The target is a metalloregulator ArsR/SmtB family transcription factor from Paracoccaceae.

Target sequence: MTANVPSSAPQGAFDPSGQGEALGRAVALLRALGHEGRLEILCNLIGGERNVSDLTQAVGTSQPAVSQQLMRLRAEGLVKSRRQGKMILYSIAQSEVVQIVSALRDAYCPTENGAC

Starting minibinder: MSFLDRLYSIALRVFEERFEELLKEKGISEDEEEELDEEYFRLYEKLLTYAVRFAEKNPGMSDEEIEKKAIELADMVMKELD

In silico complex, binder last:
């Protein structure tokens, strides 16, 4: 067995050393989501993997600008990447991020115009 | 298309070509390519950083100069594999 399976208990649920860390991680996530450009990219990833070209077209900015935000999101652990031949595919790294971003989109984005 | 867009588009194409050539030279299989994905992403992101920094310092260039500089950036990033 690898060292990455340390116990059977849920992480952070009954671990006193992890209680403050769980709240801190939640706050850090919310701070990362508090950027218009990053949030817009995450919204476009809710439905699954996208390459940079597709994201650039959907967001309506330039490819270097989208790539810069993806680099930041990847560094923060909010997105992950994989290669498929010459193509790089990005996806949301955590299911809870999908849920939060979907709720925000549903609450604030006008669905009739397809904007957001 | 902006100066940065042109510069980065060419640099990225050249970088991808160089990396693919390296994989062929070393005889790296598809399974082994996945082990290099993190290194690929590191260099991919560094190329973006170099292109952005250069474009911030230089308001524009001729198309010929852009191509030459893009190749230089891609080659610079590839040298960091060592």
């Amino acid at each position: 067995m690898t060292a990455n399976v340390p116990s059977s208990a849920p992480q952070g649920a009954f671990d006193p050393s992890g209680q403050g860390e769980a709240l801190g991680r939640a706050v850090a996530l919310l701070r990362a989501l508090g950027h218009e450009g990053r949030l817009e990219i995450l919204c476009n990833l809710i439905g699954g993997e996208r390459n940079v070209s597709d994201l650039t077209q959907a967001v309506g900015t330039s490819q270097p600008a989208v790539s810069q935000q993806l680099m930041r999101l990847r560094a923060e652990g909010l997105v992950k990447s994989r290669r498929q031949g010459k193509m790089i595919l990005y996806s949301i790294a955590q299911s809870e991020v999908v849920q939060i971003v979907s709720a925000l989109r549903d609450a604030y984005c006008p669905t009739e115009n397809g904007a957001c | 298309m902006s100066f940065l867009d042109r510069l980065y588009s060419i640099a990225l194409r050249v970088f991808e070509e160089r990396f693919e050539e390296l994989l062929k030279e070393k005889g790296i299989s598809e399974d082994e390519e996945e082990e290099l994905d993190e290194e690929y992403f590191r260099l991919y992101e560094k190329l973006l950083t170099y292109a952005v920094r250069f474009a911030e310092k230089n308001p524009g260039m001729s198309d010929e100069e852009i191509e030459k500089k893009a190749i230089e950036l891609a080659d610079m990033v590839m040298k960091e594999l060592d």

Every structure and binding outcome here is a computed prediction, and none has been measured.

## Design 1: position 16

The binder gets phenylalanine in place of Glu16, which only grazes the target's Lys86. Carrying this mutation, it is predicted to bind far more weakly than the parent sequence. Phe16 lies against Lys86, while the binder's Glu33 gains a salt bridge to target Arg83 and its Asp37 stops packing there. A nonpolar ring may be a poor neighbor for the charged lysine.

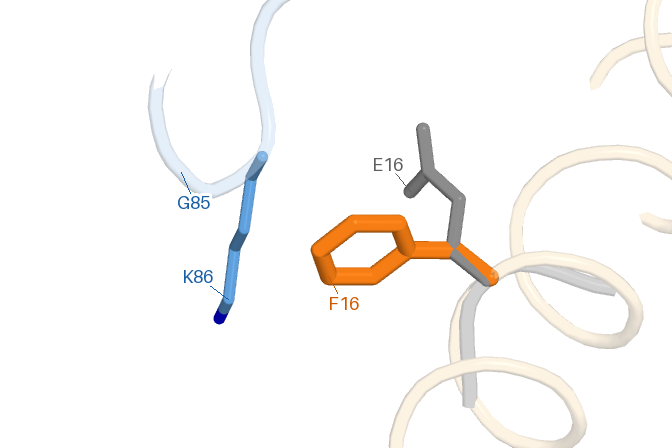
Phenylalanine in place of Glu16 near target Gly85 and Lys86, with the old side chain gray, the new one orange and target residues blue. Throughout, dashed lines are the polar contacts of just the one model drawn; some don't hold up in repeat predictions, and the text doesn't count them.

## Design 2: positions 44 and 45

Arginine goes in place of Tyr44, which rests on target Ile88, and aspartate in place of Glu45, which touches target Met71 and pairs with Arg74. Put simply, the modelled binder sticks less tightly. Both new residues keep those contacts, and Arg44 adds a hydrogen bond to target Tyr90, but the binder's Glu38 loses its salt bridge to Arg74. Either mutation could be responsible.

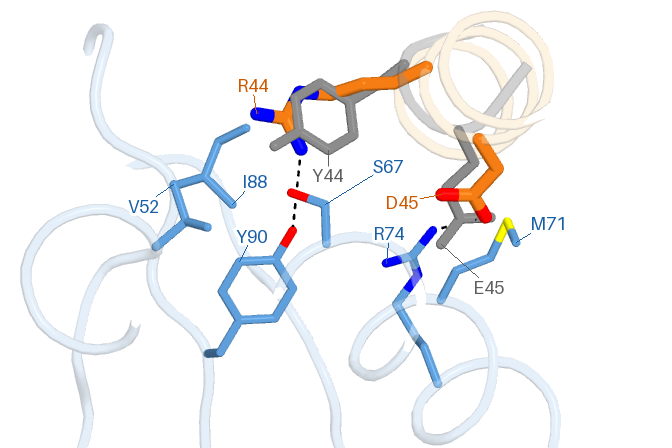
Arginine in place of Tyr44 and aspartate in place of Glu45, with target Met71, Arg74, Ile88 and Tyr90.

## Design 3: position 44

Next comes histidine in place of Tyr44, the ring on target Ile88. Once this mutation is made, the predicted interaction is badly undermined. His44 touches target Met71 instead. The binder's Tyr8 gains contacts, but its Asp37 and Tyr40 stop packing on target Arg83, and its Phe41 leaves Arg82. Histidine is probably too small to cover Ile88, which arginine still reaches.

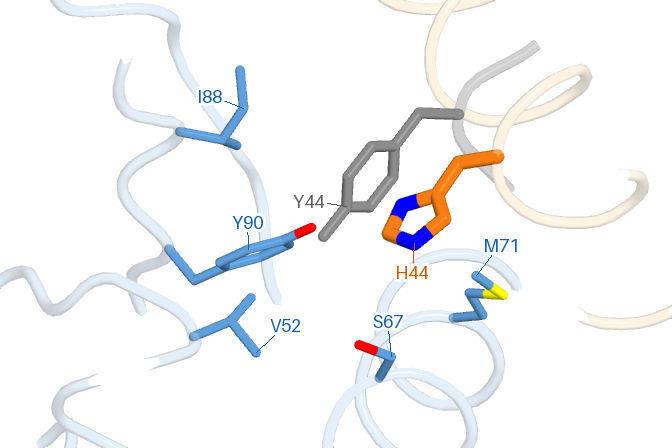
Histidine in place of Tyr44, with target Ser67, Met71, Ile88 and Tyr90.

## Design 4: positions 12 and 38

This design has glutamate in place of Leu12, which brushes target Gln63, and arginine in place of Glu38, a salt-bridge partner of target Arg74. For this pair, the model expects binding to fall steeply. Glu12 hydrogen-bonds to Gln63, but Arg38 finds no lasting contact. Putting a positive charge near Arg74 is a plausible cause, though neither mutation is tested alone.

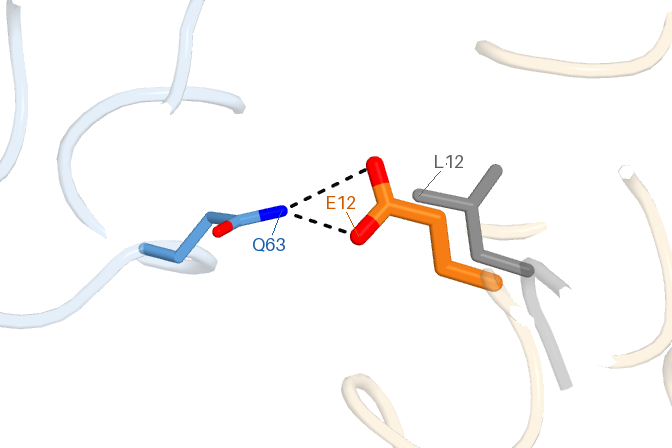
Glutamate in place of Leu12, with target Gln63.

## Design 5: positions 8 and 20

Valine goes in place of Tyr8, which lies on target Pro64, and aspartate in place of Glu20, which pairs with target Lys86. Carrying both, the binder forms a much weaker predicted interaction than the parent sequence. Both contacts survive, and the binder's Phe19 even gains one with target Arg83, so the contacts alone don't explain the drop. Valine may simply cover too little of the proline.

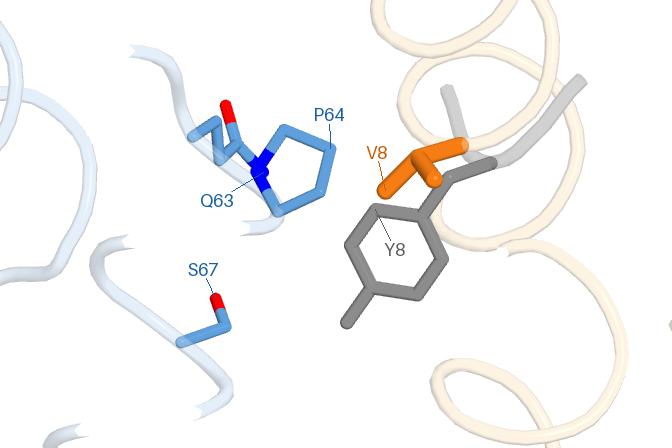
Valine in place of Tyr8, with target Gln63, Pro64 and Ser67.

## Design 6: position 45

Here methionine stands in place of Glu45, which contacts target Met71 and Arg74. Put simply, this is expected to loosen the binder's grip. Met45 still packs on Met71 but cannot form the salt bridge to Arg74. New contacts from the binder's Glu16, Phe19 and Glu33 apparently don't compensate, suggesting that the negative charge matters.

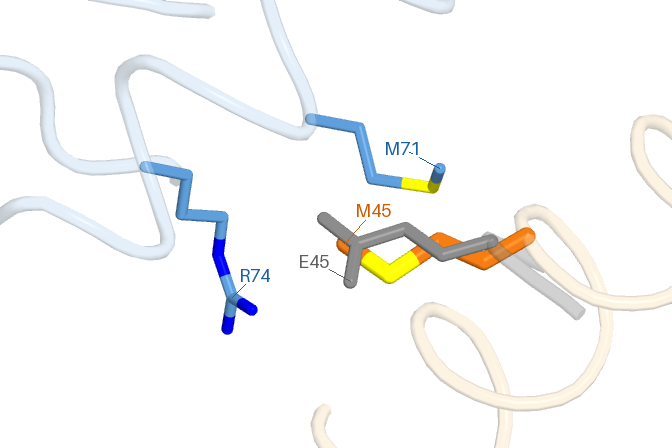
Methionine in place of Glu45, with target Met71 and Arg74.

## Design 7: position 8

The mutation is tryptophan in place of Tyr8, the ring on target Pro64. Once it is made, the modelled interaction is strengthened, and this becomes the parent sequence. Trp8 stays on Pro64, and the binder's Tyr44 gains a hydrogen bond to target Ser67. Prolines stack well against aromatic faces, so the broader indole ring probably offers a better fit.

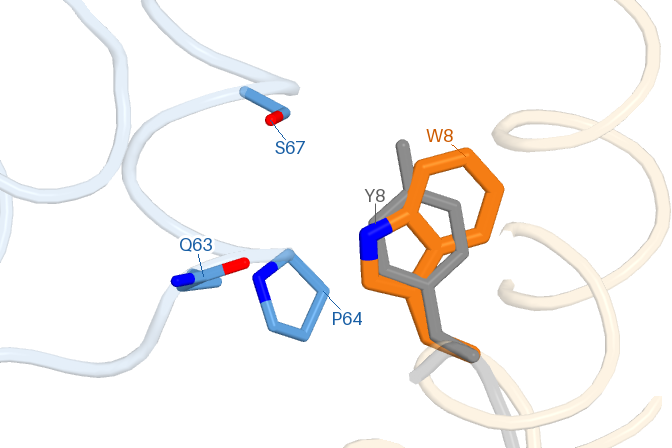
Tryptophan in place of Tyr8, with target Gln63, Pro64 and Ser67.

## Design 8: positions 38 and 52

Tyrosine goes in place of Glu38, which pairs with target Arg74, and asparagine in place of the binder's Val52, which packs on target Gln68. For these mutations, the model expects binding to drop sharply. Tyr38 makes no consistent contact, and Asn52 hardly reaches Gln68. Losing the salt bridge and loosening the packing could both contribute.

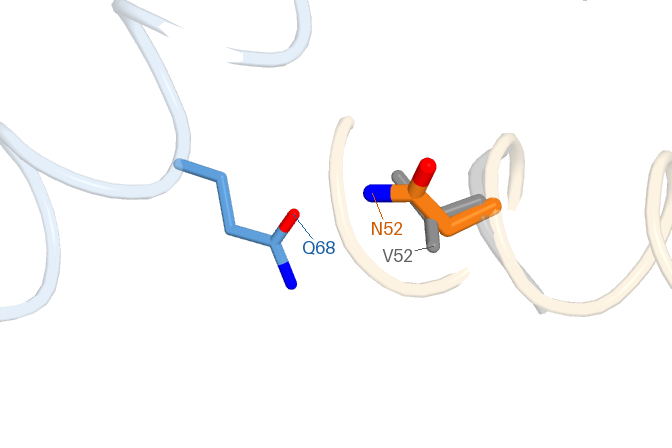
Asparagine in place of the binder's Val52, with target Gln68.

## Design 9: positions 37 and 41

Serine goes in place of Asp37, which packs and pairs with target Arg83, and tyrosine in place of Phe41, which touches target Arg74, Ser81, Arg82, Arg83 and Ile88. Carrying these, the binder is predicted to bind much more weakly than the parent sequence. Ser37 trades the salt bridge for a hydrogen bond to Arg83's backbone. Tyr41 picks up target Tyr90 but leaves Arg82 and Arg83. The lost charge or the added hydroxyl could be to blame.

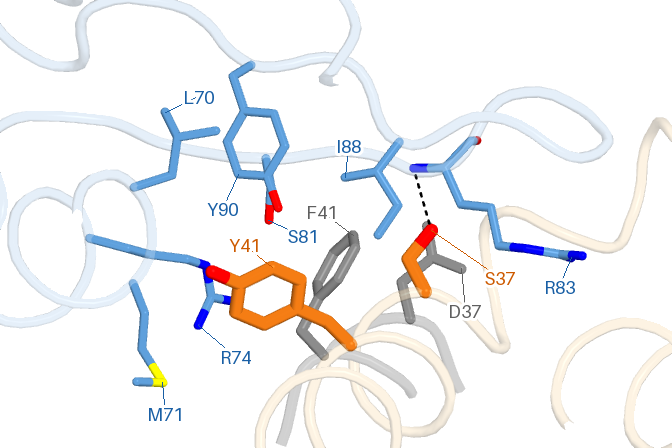
Tyrosine in place of Phe41 and serine in place of Asp37, with target Arg74, Ser81, Arg83, Ile88 and Tyr90.

## Design 10: position 33

This design has aspartate in place of Glu33, which only skims target Arg83. Put simply, the modelled binder sticks about as well as before, and the parent sequence is kept. Asp33 has no stable target contact, and there was probably little to lose.

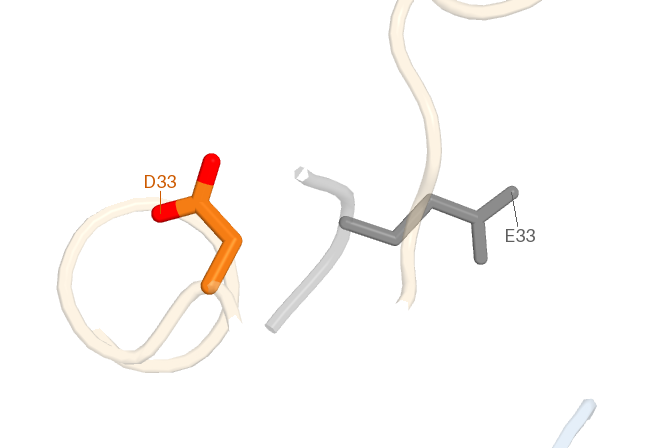
Aspartate in place of Glu33, with the old binder laid onto the new pose and no target residue close enough to draw.

## Design 11: positions 4 and 52

Phenylalanine goes in place of Leu4, which touches target Pro64, and isoleucine in place of the binder's Val52, against target Gln68. Once both are made, the predicted interaction is severely weakened. Both new residues touch Pro64, and Ile52 keeps Gln68. However, the binder's Trp8 and Asp5 come off the proline, and Asp5 loses a hydrogen bond to target Ser62. The extra bulk seems to crowd them out.

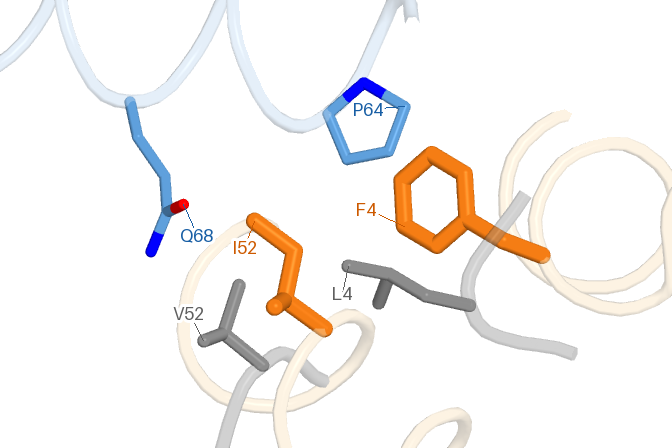
Isoleucine in place of the binder's Val52 and phenylalanine in place of Leu4, with target Pro64 and Gln68.

## Design 12: position 52

Now arginine goes in place of the binder's Val52, which sits against target Gln68. For this mutation, the model expects binding to fall a long way. Arg52 hydrogen-bonds to Gln68 and the binder's Trp8 gains contacts, but its Asp5 loses target Ser62 and Pro64, and its Asp37 stops packing on Arg83. Together with the asparagine and isoleucine designs, this suggests the spot suits a compact, nonpolar side chain.

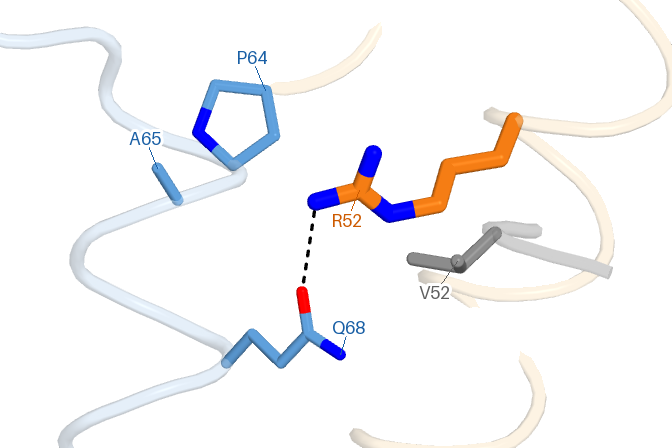
Arginine in place of the binder's Val52, with target Pro64, Ala65 and Gln68.

## Design 13: positions 40 and 41

Arginine goes in place of Tyr40, which lies on target Arg83 and Ile88, and tyrosine in place of Phe41, which spans Arg74, Ile88 and the target strand from Ser81 to Arg83. Carrying both, the binder has a far weaker predicted interaction than the parent sequence. The model cannot place it reliably, so new contacts are unknown. Repulsion between Arg40 and Arg83 is plausible, as is a poor fit for Tyr41.

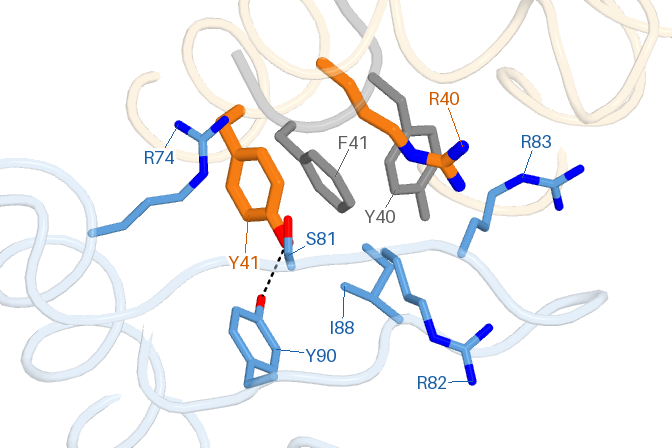
Tyrosine in place of Phe41 and arginine in place of Tyr40, with target Arg74, Ser81, Arg82, Arg83 and Ile88.

## Design 14: positions 16 and 50

Glutamine goes in place of Glu16, which grazes target Lys86, and leucine in place of Tyr50, which has no regular target contact. Put simply, the pair is predicted to make the binder stick more tightly, and both carry forward into the parent sequence. Gln16 packs on Lys86 and hydrogen-bonds to its backbone. The binder's Tyr40 also bonds to that backbone, while its Asp37 stops packing on target Arg83. The hydrogen bonds may explain the gain, but Leu50, still without target contacts, could help indirectly.

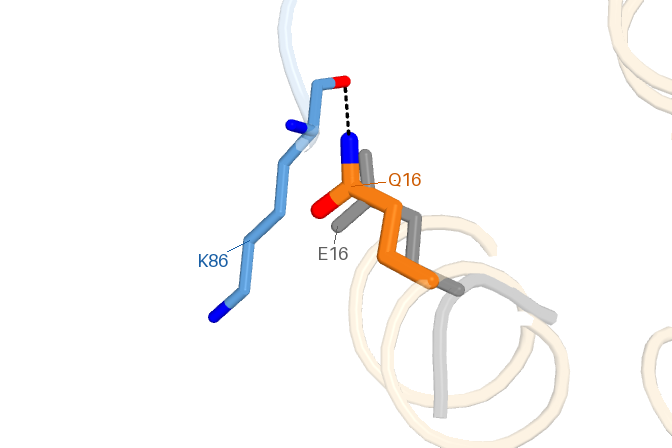
Glutamine in place of Glu16, with target Lys86.

## Design 15: positions 16 and 20

Phenylalanine goes in place of Gln16, which grips target Lys86, and aspartate in place of Glu20, by now without a steady target partner. Once these are made, the computed interaction is undermined. Asp20 also lacks a partner, and Phe16 keeps the packing but loses the backbone hydrogen bond. That loss is the likelier cause, consistent with phenylalanine's result in design 1.

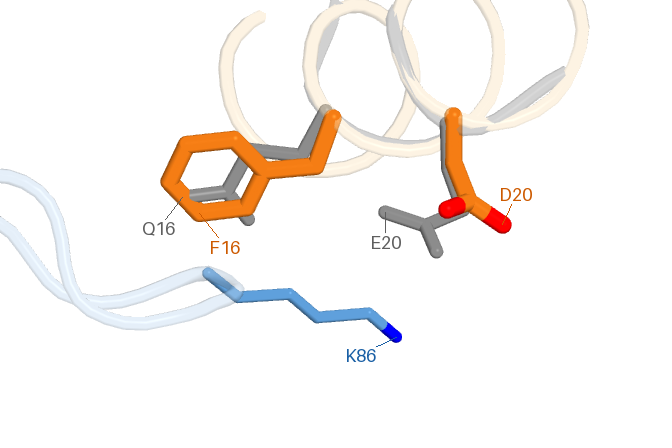
Phenylalanine in place of Gln16 and aspartate in place of Glu20, with target Lys86.

## Design 16: positions 8 and 37

Isoleucine goes in place of Trp8, which covers target Pro64, and tryptophan in place of Asp37, which pairs with target Arg83. For this combination, the model expects binding to fall heavily. No trustworthy binding arrangement emerges. Removing the ring and removing the charge could each hurt, but their effects can't be separated.

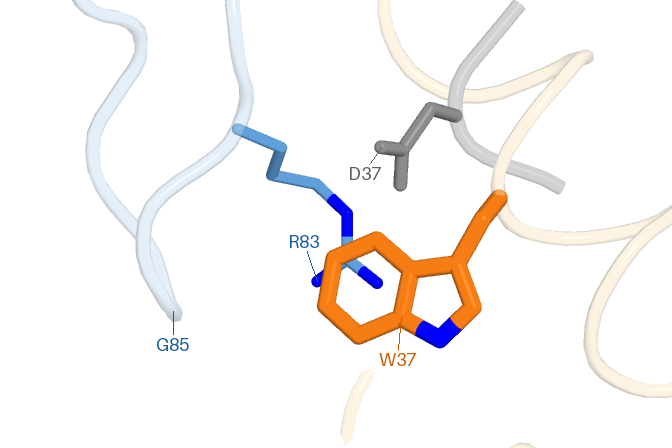
Tryptophan in place of Asp37, with the variant laid onto the earlier design's pose near target Arg83 and Gly85.

## The resulting binder

Design 14 is the best overall, with tryptophan in place of Tyr8, glutamine in place of Glu16 and leucine in place of Tyr50. It has a confidently modelled interface and is predicted to bind far better than the starting binder.

Final sequence: MSFLDRLWSIALRVFQERFEELLKEKGISEDEEEELDEEYFRLYEKLLTLAVRFAEKNPGMSDEEIEKKAIELADMVMKELD

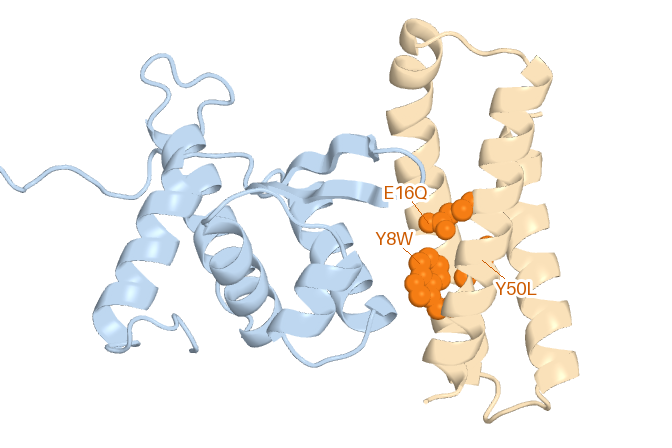
The final complex, with the target pale blue, the binder pale orange and the changed side chains as orange spheres.

## What this target wants

The predictions favor aromatic packing bordered by acidic residues. On the binder's first helix, Trp8 supplies a broad ring for target Pro64, with Leu4 alongside, and Gln16 supplies a polar amide for the backbone of target Lys86. On the second, Tyr40, Phe41 and Tyr44 surround target Ile88, with the tyrosines also hydrogen-bonding to Lys86 and Ser67. The binder's Leu48 and Val52 provide nonpolar packing against target Gln68.

The binder's Glu38 and Glu45 pair with target Arg74, and its Asp37 and Glu33 with target Arg83, although position 33 tolerates aspartate.

Single mutations argue against phenylalanine at binder position 16, histidine at 44, methionine at 45 and arginine at 52. Paired mutations warn, less conclusively, against losing the ring at 8 or the acids at 37 and 38, using tyrosine at 41, and adding bulk around target Pro64.